The target was desulfoferrodoxin, a non-heme iron protein that reduces superoxide. Its binding site consisted mostly of loops, and the binder was a nanobody of 124 residues.

Target sequence: MRSKIAFFRCEVCGNLVELINNGGGELVCCGKPMVKLDPNTFDASTEKHVPAAERKDGKIYVTVGSVEHPMTEEHYIEWIAVVSDDGIERIELSPGNEPKAVFRDRNNVDVYAYCNLHGLWKSSLE

Starting nanobody: QVQLVETGGGLVQPGGSLRLSCTASGFKFFRYGMNWVRQAPGKGLEWLSLISQYSRRTSYADSVKGRFTISRDNAKNTLYLQMNSLQPDDTAVYFCARHDPDAPPGTVEGLDHWGQGTQVTVSS

Structure prediction before any mutation:
Amino acid sequence: MRSKIAFFRCEVCGNLVELINNGGGELVCCGKPMVKLDPNTFDASTEKHVPAAERKDGKIYVTVGSVEHPMTEEHYIEWIAVVSDDGIERIELSPGNEPKAVFRDRNNVDVYAYCNLHGLWKSSLE
Amino acid sequence: QVQLVETGGGLVQPGGSLRLSCTASGFKFFRYGMNWVRQAPGKGLEWLSLISQYSRRTSYADSVKGRFTISRDNAKNTLYLQMNSLQPDDTAVYFCARHDPDAPPGTVEGLDHWGQGTQVTVSS
């Protein structure tokens, strides 16, 4: 699952989707091709966006990022996800929440955070 | 270059309506909250309204709530302000401005790029 995961966004309406099974077709929303999100490519602060993850007491603790990201209505982390070979666990956040989540421990995970303004960010934890 | 260009200002009688437009270029419009601000003759800047990136949230100053409606069309990179029930004290230069995402919303200090403004005059 980790190597196949893909997220796409409509730049008109803001729809964000995960492509679970890639059949090779083009995703279209609002009359335009959806844009595939490439993690860690936006020109913004990496220390506020790249998820900081650690294993502790049989769980994965994630904070976004090593310097805490804002959580305002206009600029916040919408969700955090942990992706392993056998699945994804996604926790939704709202403005005013802390930019943090706790996940079940899995080996060899990718950790994602999505900023409503600065896009998709990723780190890994063995 | 970030550019914001307002249009639609003019002279209108009390009780009348105007619709302002602001065309954006030089940045990814859909990624930013957008605002309207005005400056009446001899007065400071007054924040009026904001709209979030995908129109999920709007907010208004008490002075215009119920009379003005902010909207946006991300496909056209355009911000709008519908102004109804205009009165002489709505006479001002109206500015379109982009929100600095790291600043608190609903203030003029939190706006990082501004248009040149369009004059609205409400008089008999």

Numbering ran sequentially along each chain, without an antibody scheme. The site included the target stretch from R9 to N15, the acidic pair E73 and E74, and nonpolar or ring-bearing side chains at F42, H75, L117 and H118. At the start, the binder's CDR1 loop touched target E11 and F42, CDR2 reached V12 to G14 and the acidic pair, and CDR3 met E74, H75 and L117.

Each step altered the working design, meaning the best one so far. All structures and binding effects were computed, and only experiments could confirm them.

The first step, R to G at position 31, was predicted to render the binder less sticky toward the target. This CDR1 arginine had rested against target F42. Glycine offered no side chain to replace that contact, no reliable bound structure emerged, and the edit was dropped.

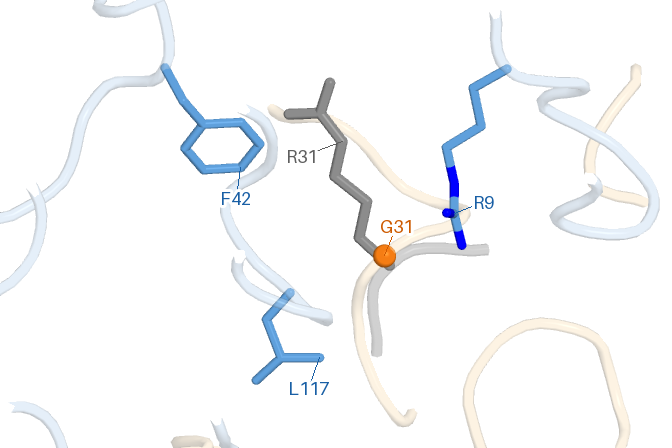
R to G at position 31, with the old side chain in gray, the new residue in orange and target R9, F42 and L117 in blue. Each close-up shows one of several predicted models, with close polar atoms joined by dashes; the text goes by what most predictions agree on, which may be fewer bonds.

Y to E at position 54 and R to T at position 56, both in CDR2, together greatly weakened predicted binding. Binder Y54 had covered target V12, C13 and G14, while R56 had no steady partner. The variant could not be placed with confidence. Trading a ring for a charge was a plausible cause, but the edits were not separated.

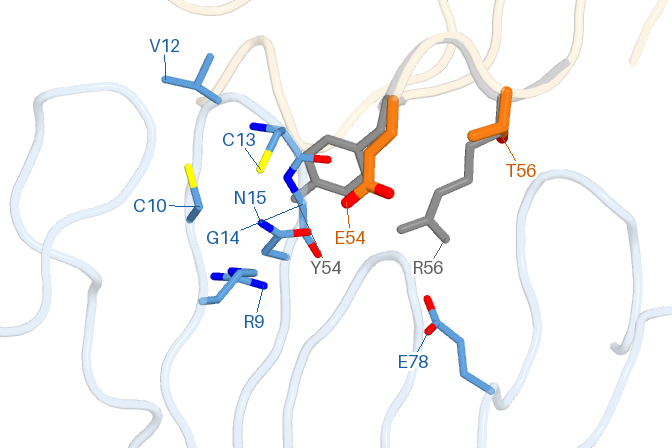
Y to E at position 54 and R to T at position 56, laid onto the earlier pose near target V12, C13, G14 and E78.

With Q to N at position 53 in place, modelled binding was far stronger than for the working design. The CDR2 glutamine had hydrogen-bonded to the backbone of target E74. Asparagine, one carbon shorter, instead bonded to both backbone and side chain of target N116 and lay against L117, suggesting a better fit for the shorter amide. Binder N35 and L50 also gained contacts with target E74, although some packing elsewhere was lost. The edit was kept.

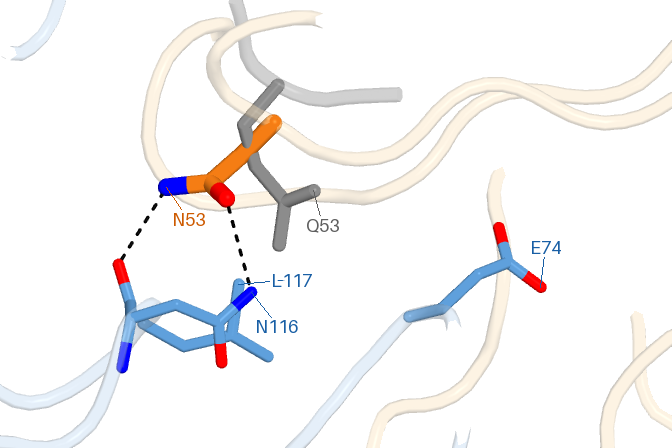
Q to N at position 53, with target E74, N116 and L117.

Next, F to R at position 30 and Y to K at position 54 made the binder far less sticky in the prediction. F30 in CDR1 had leaned on target E11, and binder Y54 now spanned target R9 and E11 to G14. No dependable pose remained, perhaps because flexible, charged chains replaced flat packing surfaces. Both edits were discarded.

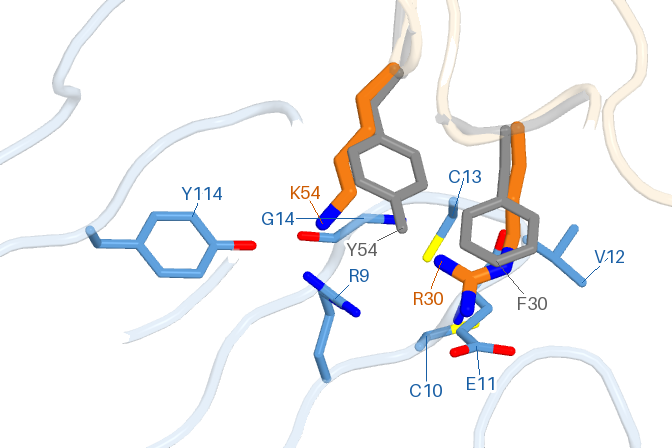
F to R at position 30 and Y to K at position 54, laid onto the earlier pose near target R9 to G14.

R to Q at position 56 sharply weakened computed binding. In the working design this arginine now formed a salt bridge with target E78. Neutral glutamine could not supply that charge pairing, which may explain why the variant had no well-defined placement. Arginine stayed.

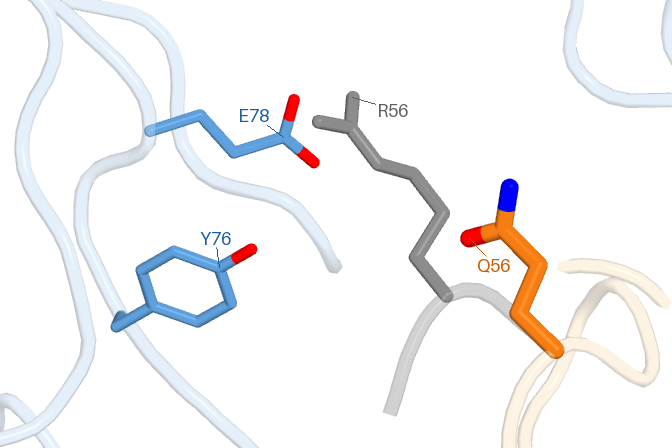
R to Q at position 56, with target Y76 and E78.

With N to R at position 53, binding was expected to be far weaker. Arginine reached the backbones of target E74 and N116, but gave up asparagine's bond to the N116 side chain and its contact with L117. The binder shifted, probably to accommodate the longer residue, and its N35 and L50 lost hold of target E74.

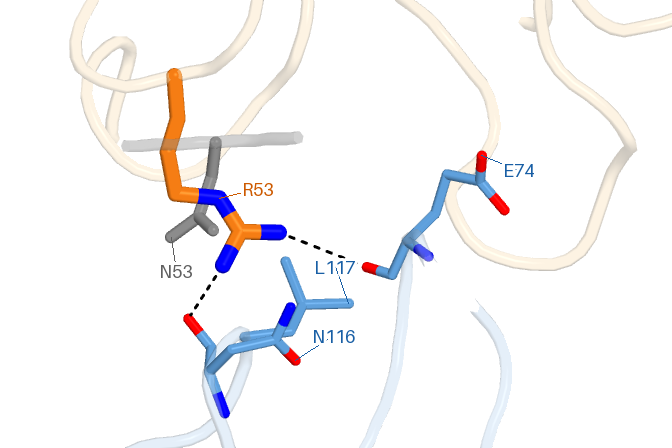
N to R at position 53, with target E74, N116 and L117.

N to M at position 53 left the modelled binder much less sticky. Methionine had no amide to reproduce the hydrogen bonds to target N116, and no trustworthy pose was found. A nonpolar chain near target L117 apparently could not compensate, so asparagine remained.

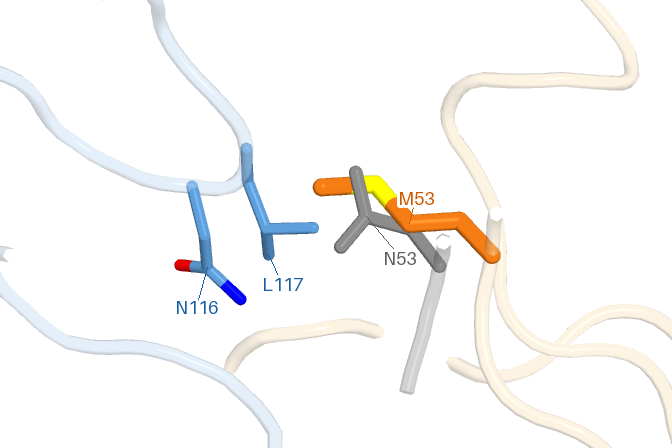
N to M at position 53, with target N116 and L117.

N to K at position 35, in CDR1, greatly reduced predicted binding. Asparagine had hydrogen-bonded to target E74, whereas lysine found no lasting partner despite its complementary charge. Hydrogen bonds from binder N53 to target N116 and from binder P101 to target H75 also disappeared, suggesting a wider disturbance.

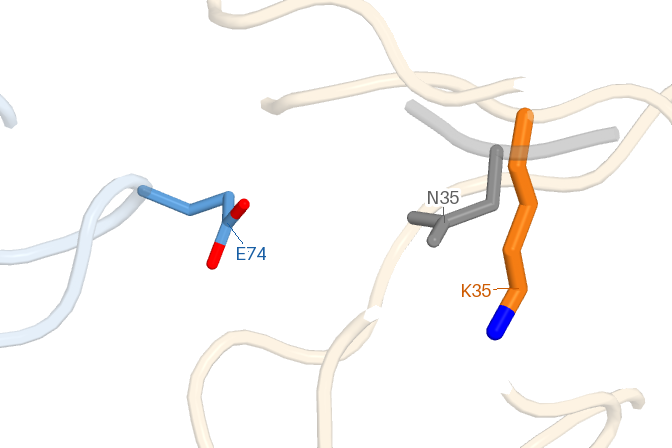
N to K at position 35, with target E74.

With Y to W at position 54 in place, computed binding was stronger than for the working design. Tryptophan retained tyrosine's packing against target R9 and E11 to G14, and added a hydrogen bond to the backbone of N116. A larger aromatic residue that could still donate a hydrogen bond seemed to suit this surface, and it was carried forward.

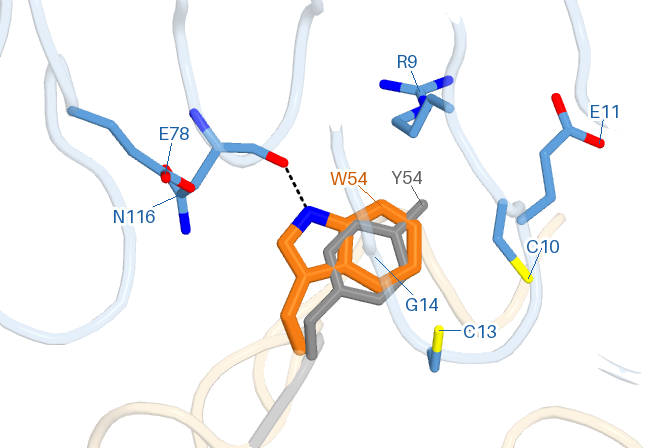
Y to W at position 54, with target R9, E11, C13, G14 and N116.

R to K at position 57, in CDR2, was predicted to make the binder far less sticky. Arginine had lain against target E73 and P95. Lysine formed a salt bridge with E73, but binder N35, W54 and R56 lost their polar links to target E74, N116 and E78, respectively. Those losses probably outweighed the gain.

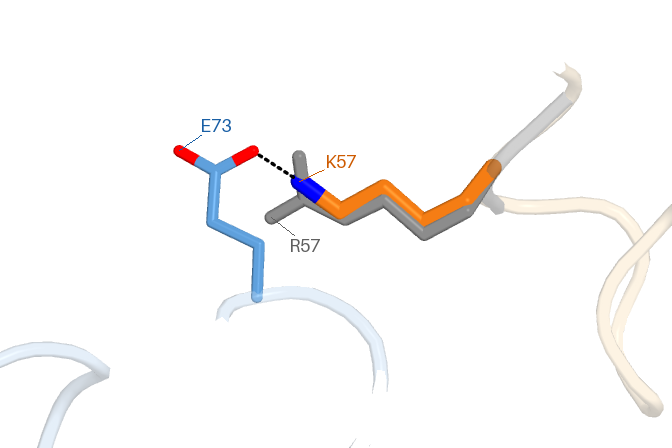
R to K at position 57 near target E73, with the old binder laid onto the new pose.

In CDR3, P to S at position 101 and P to G at position 105 weakened modelled binding. Serine kept the backbone hydrogen bond to target H75 but lost proline's packing against H75 and L117. Glycine only grazed target E74, where proline had contacted T72 and E74. Lost surface or a floppier loop could have been responsible, and neither edit was retained.

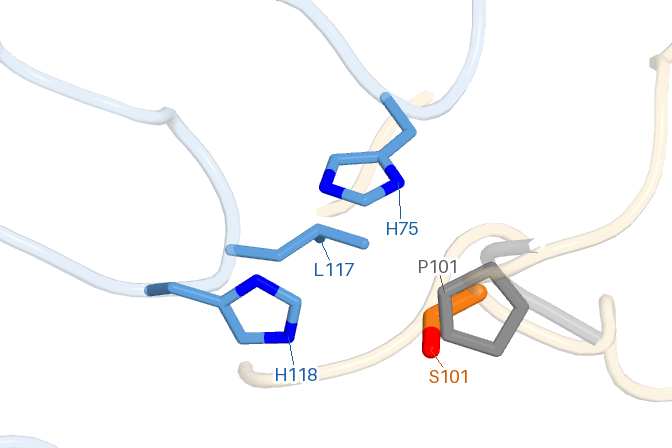
P to S at position 101, with target H75, L117 and H118.

With L to K at position 50, in CDR2, predicted binding fell far below that of the working design. Leucine had sat against target E74, and the lysine variant had no convincing pose. Even beside an acid, this position appeared to need nonpolar packing more than positive charge.

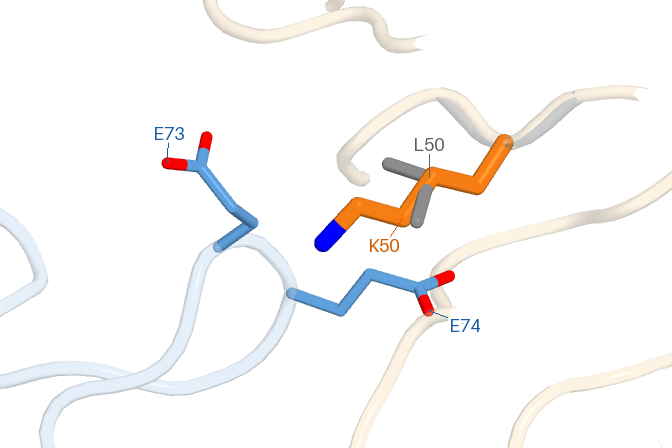
L to K at position 50, laid onto the earlier pose near target E73 and E74.

F to M at position 30 rendered the binder much less sticky in the computation. Methionine scarcely reached target E11, where the ring had rested, and binder N35 and P105 lost contacts with target E74 and T72. Shape seemed to matter beyond nonpolar character, and phenylalanine stayed.

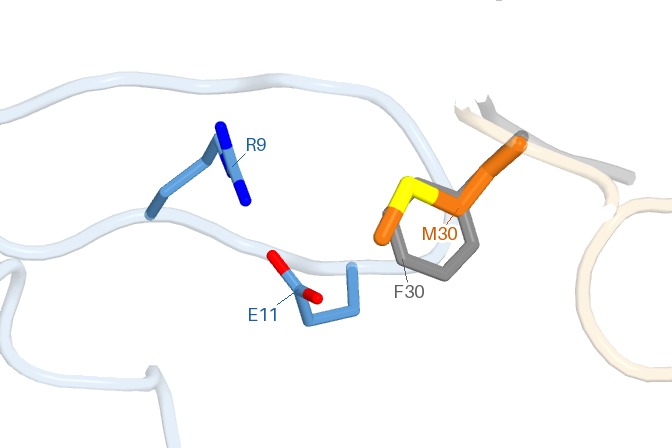
F to M at position 30, with target R9 and E11.

In CDR1, R to G at position 31 and G to Y at position 33 together strengthened predicted binding. Y33 packed against target E74 and L117, where glycine had hardly reached E74, while position 31 loosened its contact with target F42. The pose shifted, bringing binder K28 onto target F42, binder R56 to the backbone of target C13, and binder P101 onto target H118. Binder N35 and L50 released target E74, and N53 lost its bond to the target N116 side chain.

Both edits were kept. Since the position 31 edit alone had been unfavorable, tyrosine was the likelier contributor, but that test used an earlier design and Y33 was never introduced alone.

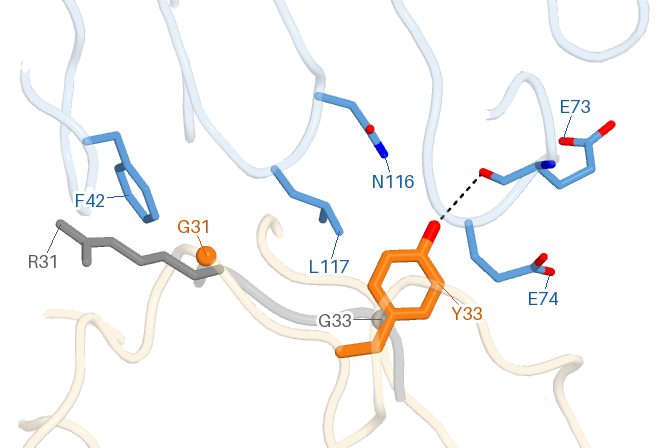
R to G at position 31 and G to Y at position 33, with target F42, E74 and L117.

With Y to E at position 33, modelled binding was far weaker than for the new working design. Glutamate lost the ring's contact with target L117 and only brushed E74, whose like charge probably repelled it. Binder D102 also lost its bond to target H75, and new contacts from binder R57 and P101 did not compensate.

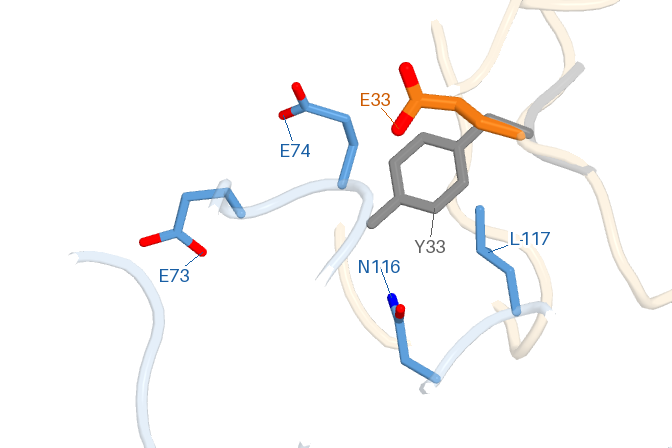
Y to E at position 33, with target E73, E74, N116 and L117.

N to T at position 53 was expected to make the binder far less sticky. Asparagine had still bonded to the backbone of target N116 and pressed against L117, whereas threonine made only glancing contact with either. Though polar, it was probably too short.

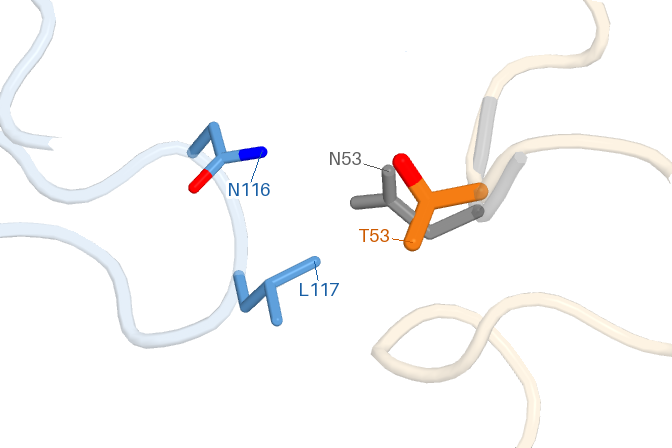
N to T at position 53, with target N116 and L117.

R to K at position 56 left predicted binding about unchanged. Arginine's hydrogen bond to the backbone of target C13 gave way to a faint touch. That bond may have mattered little as long as the positive charge remained. The working design kept arginine.

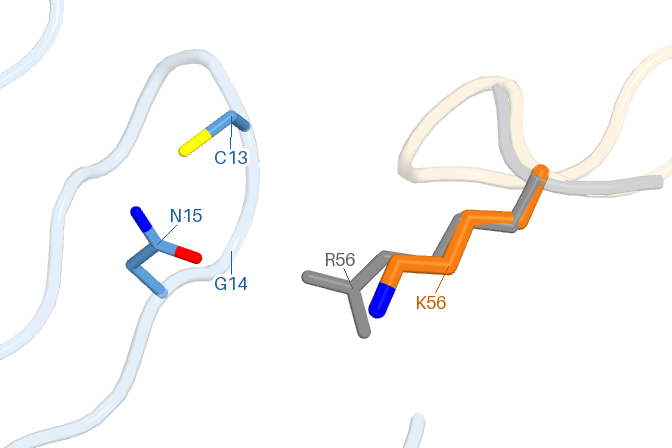
R to K at position 56, with target C13, G14 and N15.

With R to Y at position 57, computed binding was weaker. Arginine now formed a salt bridge with target E74, while tyrosine made no consistent contact. Losing the charge pair was the likely cost, and the edit was dropped.

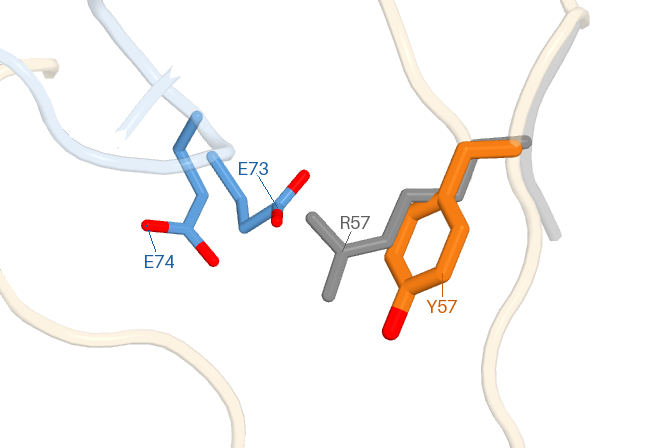
R to Y at position 57, with target E73 and E74.

The best design overall carried R to G at position 31, G to Y at position 33, Q to N at position 53 and Y to W at position 54. It was predicted to bind far better than the start, with a confidently modelled interface.

Final nanobody: QVQLVETGGGLVQPGGSLRLSCTASGFKFFGYYMNWVRQAPGKGLEWLSLISNWSRRTSYADSVKGRFTISRDNAKNTLYLQMNSLQPDDTAVYFCARHDPDAPPGTVEGLDHWGQGTQVTVSS

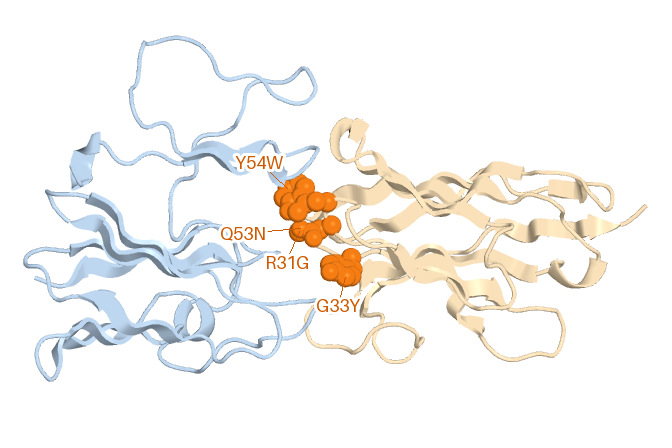
The final complex, with the target in pale blue, the binder in pale orange and side chains that differ from the start as orange spheres.

The predictions favored aromatic residues at three binder positions: F30 against target E11, Y33 against target E74 and L117, and W54 across target R9 and E11 to G14. At position 53 they favored asparagine, whose short amide reached target N116, over glutamine, arginine, methionine or threonine. They also favored a positive residue at 56, arginine at 57 beside the target's acidic pair, and keeping the CDR3 prolines at 101 and 105, which were tested only together.

The edits to avoid were those that traded interface rings for charged or flexible chains, or introduced lysine at 35, 50 or 57. Near this target's acidic loop, a complementary charge was not enough, and predicted binding appeared to depend on a side chain that also fitted.